# Reading nanobody swaps against a phosphopantetheine transferase

A lone tryptophan sits on a helix at this binding site, which also includes serines, charged residues and hydrophobic side chains. The target is a phosphopantetheine–protein transferase domain protein from Erysipelotrichaceae. Every structure and effect on binding described here comes from computation, with nothing measured at the bench.

Target sequence: MIGTDIFKINRISLKESLASSILTGDEWEEYRCLRNDEQKKVYLATHFCAKEAIFKATQDQQYLSYEILHKENGSPYVKNHPEIEISISHDGEYVVSFVYIQEK

Starting nanobody: QVQLVESGGGVVQPGRSLRLSCAASGFISRNGILGWYRQAPGKQRELVASINLASGFIYYADSVKGRFTISRDNSKNTMYLQMNSLKPEDTAVYYCAKIDLLRSAELEEVWGQGTQVTVSS

A model of the two together, with the target as the first chain:
């Protein structure tokens, strides 16, 4: 199963209600440690975009069921979901994400 | 649609406790969060504690961690905030909210009217 999304970073507002609706678990703690608004916007946009791609692949509209973290080599992964492979890129004003879900 | 009503606010001395209640009328979807927010005079509204409705994950702001406890009673359709060891800095209007994230990155928000908590000597 495949999901993809593209998202314009500046659509993100920095309301705590939006952050809390996108982020959960360790993501939320990482977000709170970011020091400037630009870093916070990019963080929210990348995590929303990635979760939208997961939704398109799974048909599961549960943004808060997934935590997107990074391995030591910097690559993204979905906590406790080794069946979900994810790639995220951003350049300029946009983020793109791609999800592949291998059955079994 | 859900309607939210807060209760339990009041004036208390530092070090005392209060328990806030958020009674919901109507259906609460199993998506999004239920949360407590607060707003002190002249300050922005801030998240105090929340429950992720999908996973049950509970978040606390650093300023209240260890002192406040959020909980739910599903049989009464009510969320609670137990506030112990209250400080003058906790003085604010406290709001409960149900917040759903839409696919457009927009929010669907339901807010209560708020309840005043005043901690003063």
């Amino acid at each position: 199963m495949i999901g993809t999304d593209i998202f314009k970073i500046n659509r993100i507002s920095l309301k705590e209600s939006l952050a809390s609706s996108i982020l959960t678990g360790d993501e939320w703690e990482e977000y709170r440690c970011l020091r400037n608004d630009e870093q916070k916007k990019v963080y929210l946009a990348t995590h929303f975009c990635a979760k939208e791609a997961i939704f398109k692949a799974t048909q599961d509209q549960q943004y808060l069921s997934y935590e997107i973290l990074h391995k030591e080599n910097g690559s993204p992964y979905v906590k406790n979901h080794p069946e979900i492979e994810i790639s995220i890129s951003h350049d300029g004003e946009y983020v793109v994400s791609f999800v592949y879900i291998q059955e079994k | 649609q859900v309607q939210l009503v807060e209760s339990g606010g009041g004036v208390v001395q530092p070090g005392r406790s209060l328990r806030l209640s958020c009674a919901a009328s109507g259906f609460i979807s199993r998506n999004g969060i239920l949360g407590w927010y607060r707003q002190a005079p002249g300050k922005q509204r801030e998240l105090v504690a929340s429950i992720n409705l999908a996973s049950g994950f509970i978040y606390y702001a650093d300023s209240v961690k260890g002192r406040f406890t959020i909980s739910r009673d599903n049989s009464k359709n009510t969320m609670y905030l137990q506030m112990n060891s209250l400080k003058p800095e906790d003085t604010a209007v406290y709001y409960c909210a149900k917040i759903d994230l839409l696919r457009s990155a927009e929010l669907e928000e339901v807010w209560g009217q708020g309840t005043q908590v005043t901690v003063s000597s």

Numbering runs sequentially along each chain, without an antibody scheme. Each mutant is compared with the parent sequence, meaning the best design so far.

## 1. I33→M and R103→W

With I33→M in CDR1 and R103→W in CDR3, computed binding goes down. In the parent sequence, I33 rests on target S20, while R103 forms a salt bridge with target E52 and lies against F55. Tryptophan cannot replace that charge pair, a plausible cost, but the mutant has no reliable pose and either swap could be responsible.

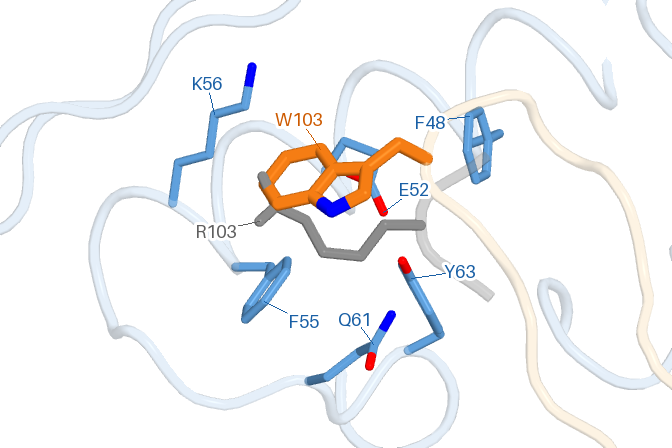
R103→W near target E52, F55 and K56, with the old side chain gray, the new one orange and target residues blue. Dashes in these pictures mark polar contacts in a single prediction; the text goes by what most predictions agree on, which may be fewer bonds.

## 2. R30→Y and N52→R

Pairing R30→Y in CDR1 with N52→R in CDR2 ranks far lower. R30 only grazes target Q62, whereas N52 hydrogen-bonds to target T24 and the L64 backbone. Arginine may be too long for that spot, though the mutant cannot be placed well enough to tell.

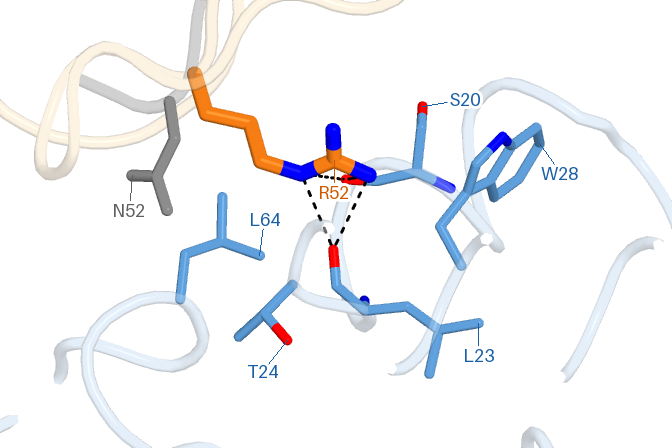
N52→R beside target L23, T24, W28 and L64.

## 3. A105→W

Computed binding goes up with A105→W in CDR3, and this becomes the parent sequence. Alanine reaches only target F7 and F48; tryptophan also meets R11, I12 and L18. Filling this largely hydrophobic pocket apparently outweighs losing the backbone hydrogen bond from binder S104 to target R11.

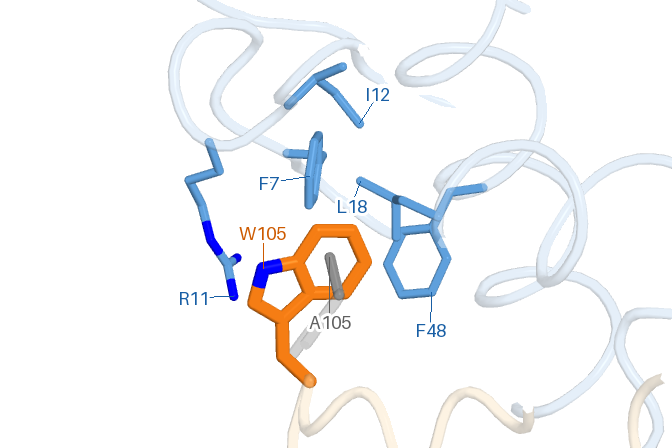
A105→W among target F7, R11, I12, L18 and F48.

## 4. W105→L

The W105→L mutant ranks lower, so tryptophan stays. Leucine still touches target F7, R11, I12 and F48 but misses L18, and binder E109 loses its salt bridge to target K15. Hydrophobicity alone seems insufficient here, with a broad ring probably filling the space better.

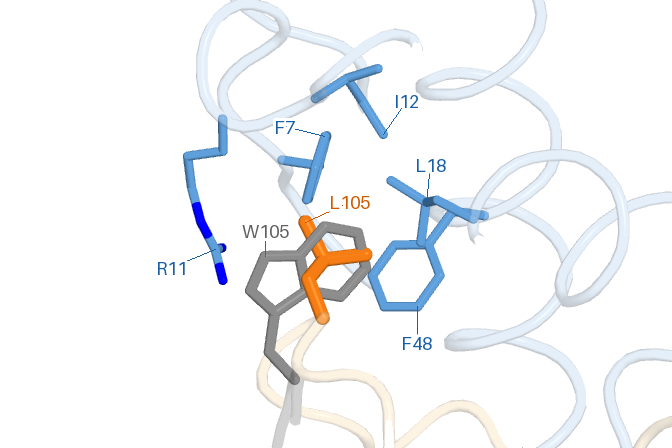
W105→L with target F7, R11, I12, L18 and F48.

## 5. I33→V and S55→T

Together, I33→V in CDR1 and S55→T in CDR2 raise computed binding, and both carry forward. Valine keeps the contact with target S20. Where serine merely brushes target T24, threonine hydrogen-bonds to it and packs against both T24 and S65, although binder N52 gives up its hydrogen bonds. Threonine's extra methyl may help, but neither swap is tested alone.

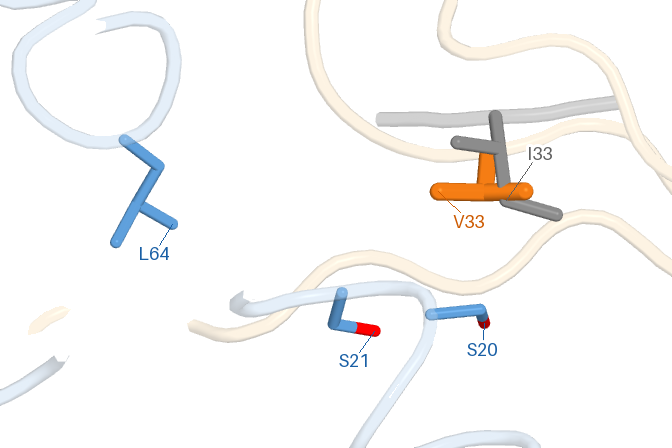
I33→V next to target S20, S21 and L64.

## 6. V33→I and W105→A

Reverting with V33→I and W105→A sends computed binding down. Either residue at 33 touches target S20, but alanine at 105 loses target R11, I12, L18 and I22. The emptied pocket is the likelier cause, though binder T55 also loses its hydrogen bond to target T24.

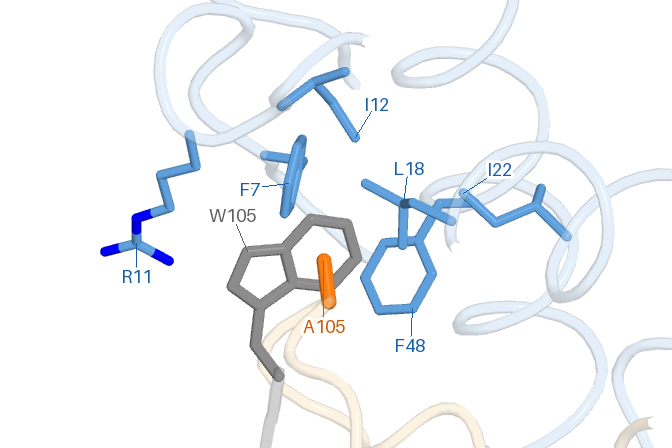
W105→A amid target F7, R11, I12, L18, I22 and F48.

## 7. N52→Y and W105→F

The mutant carrying N52→Y and W105→F ranks higher and becomes the parent sequence. N52 is by now only skimming the target. Tyrosine hydrogen-bonds to target W28 and the backbones of S20 and L23, and lies against L23, T24 and L64. Phenylalanine retains tryptophan's pocket contacts apart from target I22, so the smaller ring appears sufficient. This comparison alone cannot divide the credit.

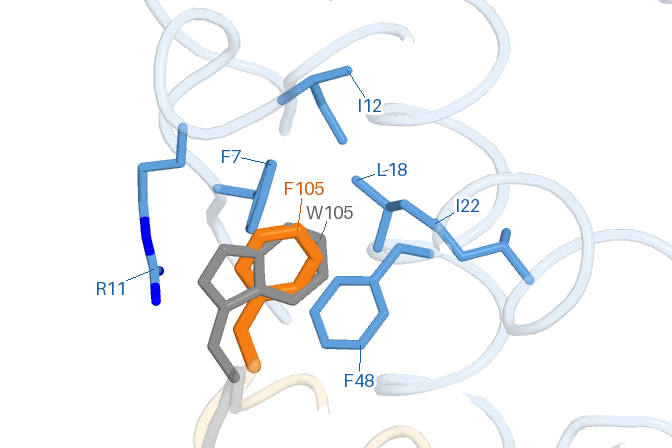
W105→F among target F7, R11, I12, L18, I22 and F48.

## 8. Y52→L and Y59→I

Computed binding drops when CDR2 takes Y52→L and Y59→I. Leucine touches target T24 and S65 but makes none of Y52's hydrogen bonds. Isoleucine stays against target W28 while losing Y59's hydrogen bond to target R32. Aliphatic side chains have no hydroxyl to offer these polar partners, which may explain the combined loss.

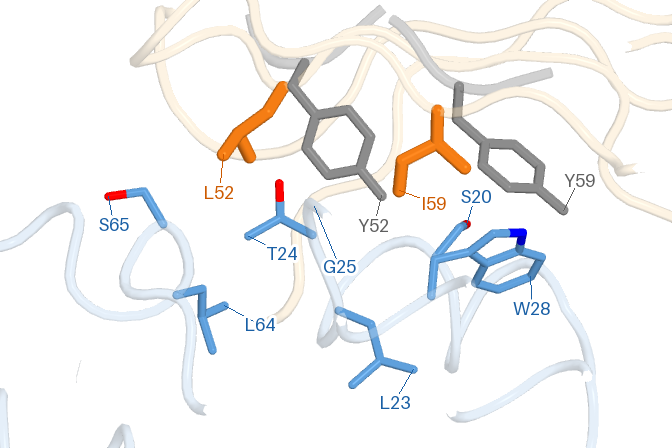
Y52→L and Y59→I near target S20, L23, T24, W28 and S65.

## 9. F105→A

On its own, F105→A ranks far lower. Alanine keeps target F7 and F48 but cannot reach R11, I12 or L18, and a new salt bridge from binder D62 to target R32 does not make up the difference. As a single swap, this is clean evidence that the model favors a filled pocket.

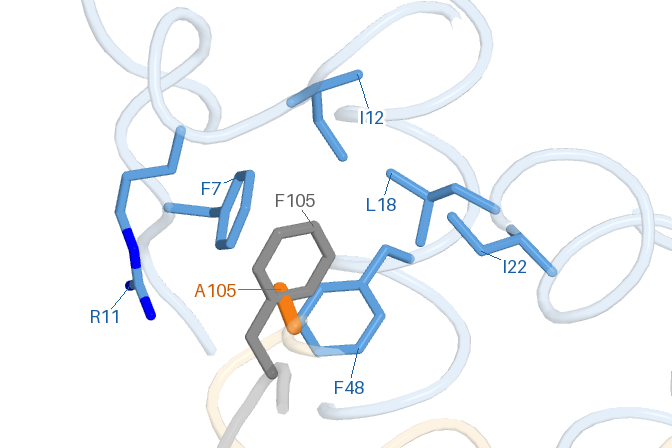
F105→A with target F7, R11, I12, L18 and F48.

## 10. L101→N and R103→Y

The CDR3 swaps L101→N and R103→Y bring computed binding down sharply. In the parent sequence, L101 nestles against target S21, I22 and F48, and R103 pairs with target E52. No dependable pose emerges for the mutant, but a polar amide on a greasy patch and a missing positive charge could both hurt.

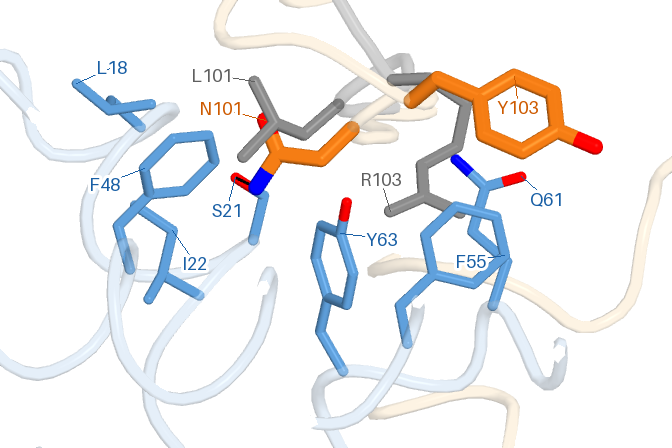
L101→N and R103→Y beside target S21, I22, F48 and F55.

## 11. A54→S and F57→H

With A54→S and F57→H in CDR2, the design ranks lower. Serine makes fuller contact with target Q62 than alanine does, yet binder N31 loses its hydrogen bond to that glutamine. F57 lies across target T24 and G25, while the smaller, more polar histidine scarcely reaches T24. Either loss could account for the decline.

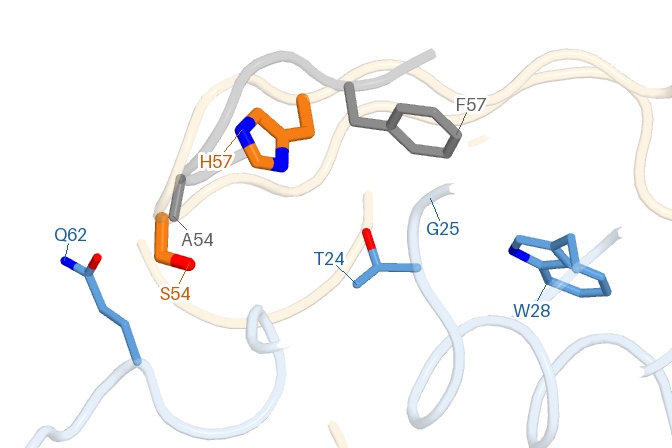
A54→S and F57→H near target T24, G25, W28 and Q62.

## 12. Y59→F and L101→S

A large fall in computed binding follows Y59→F and L101→S. Phenylalanine lacks the hydroxyl that Y59 presents to target R32, and serine is a small, polar substitute for the leucine against target I22 and F48. The mutant's pose is too uncertain to interpret. Both polar replacements for L101 fare badly, but each comes with a second swap.

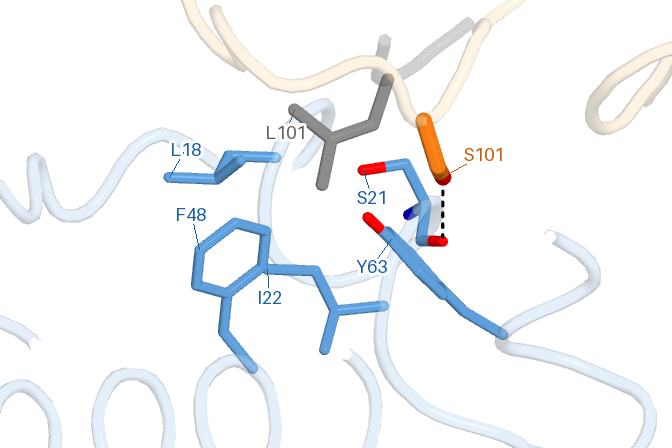
L101→S among target L18, S21, I22, F48 and Y63.

## 13. F105→A and E109→P

Combining F105→A with E109→P in CDR3 ranks far lower. Removing the ring from the pocket is already very costly alone. Proline also cannot supply E109's salt bridge to target K15 or its hydrogen bond to target S17, and may distort the loop. Its share is unknown, and the model settles on no convincing pose.

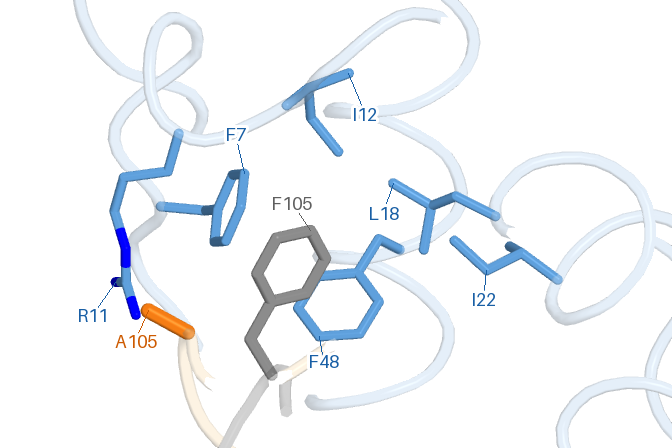
F105→A beside target F7, I12, L18, I22 and F48.

## 14. N31→I and I99→H

Computed binding goes down steeply with N31→I in CDR1 and I99→H in CDR3. Isoleucine at 31 touches target Q62 without asparagine's hydrogen bond. I99 simply rests on target S17, whereas histidine hydrogen-bonds to target S20, S21 and the S17 backbone, and binder Y37 loses its bond to S20. Given those gains, the contacts do not readily explain so large a drop.

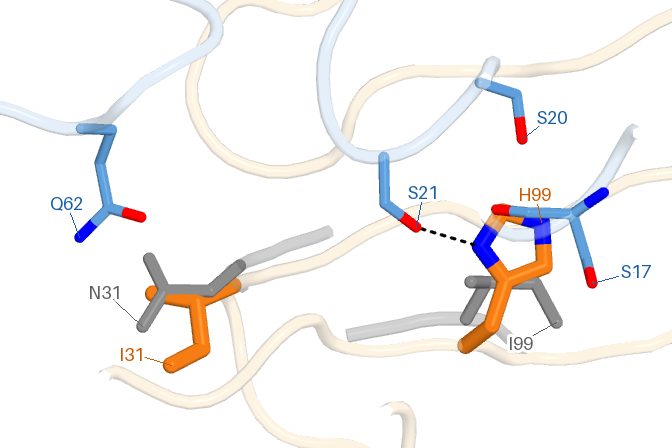
N31→I and I99→H with target S17, S20, S21 and Q62.

## 15. Y52→N

Y52→N leaves computed binding essentially unchanged, and the parent sequence keeps tyrosine. Asparagine trades tyrosine's network for hydrogen bonds to target T24 and the L64 backbone, apparently an equally good arrangement. This suggests that the gain in mutant 7 owes more to W105→F, despite all the new contacts at 52.

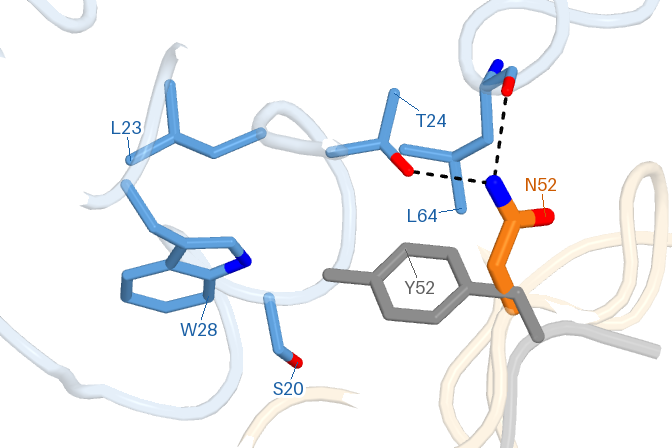
Y52→N amid target S20, L23, T24, W28 and L64.

## 16. T55→S and F105→A

The T55→S and F105→A mutant ranks far lower. Alanine again holds only target F7 and F48, while position 55 exchanges packing against target S65 for a hydrogen bond to target Q62. The nanobody shifts, and its N31 and Y37 lose hydrogen bonds. F105→A could suffice for this drop, so little can be concluded about serine.

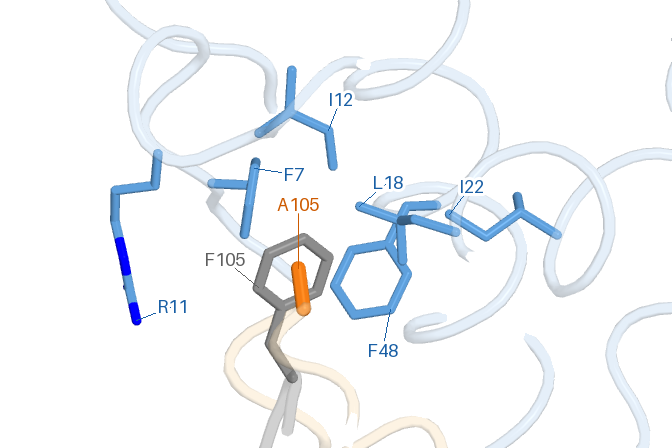
F105→A near target F7, R11, I12, L18 and F48.

## 17. L107→I and E109→L

With L107→I and E109→L in CDR3, computed binding falls a long way. In the parent sequence, L107 leans on target L18, and E109 engages target K15 and S17. Leucine at 109 cannot make those polar links, and isoleucine's branching may fit less well at 107. Without a trustworthy pose, both explanations are tentative.

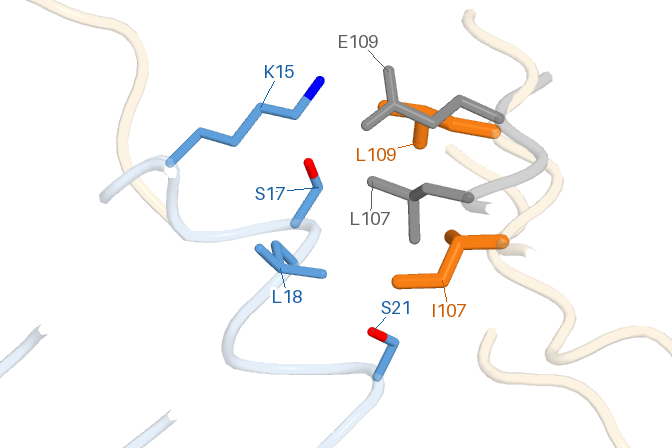
L107→I and E109→L, laid onto the parent sequence's pose, with target K15, S17, L18 and S21.

## The best design and what this target wants

Mutant 7 is the best overall. It carries I33→V, N52→Y, S55→T and A105→F and ranks far higher than the start, with moderate confidence in its predicted interface.

Final sequence: QVQLVESGGGVVQPGRSLRLSCAASGFISRNGVLGWYRQAPGKQRELVASIYLATGFIYYADSVKGRFTISRDNSKNTMYLQMNSLKPEDTAVYYCAKIDLLRSFELEEVWGQGTQVTVSS

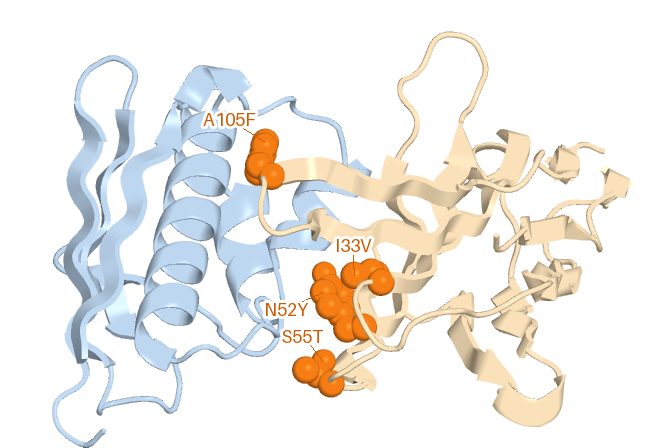
The whole final complex, with the target pale blue, the binder pale orange and side chains that differ from the start as orange spheres.

The predictions most clearly favor an aromatic ring at binder position 105, in the pocket formed by target F7, R11, I12, L18 and F48. Phenylalanine appears best, and tryptophan outranks both leucine and alanine. They also favor keeping the rest of CDR3, though that evidence comes from paired swaps: hydrophobic I99, L101 and L107 against the target helix, positive R103 facing target E52, and negative E109 facing target K15.

In CDR2, the favored designs have tyrosine or asparagine at 52, threonine at 55 (tested together with CDR1 valine at 33), F57 over target T24 and G25, and Y59 against target W28 and R32. Binder N31 and framework Y37 and L47 add modelled hydrogen bonds.

Above all, the predictions argue against emptying the pocket at 105. More tentatively, they disfavor a polar residue at 101, loss of charge at 103 or 109, arginine at 52 and histidine at 99.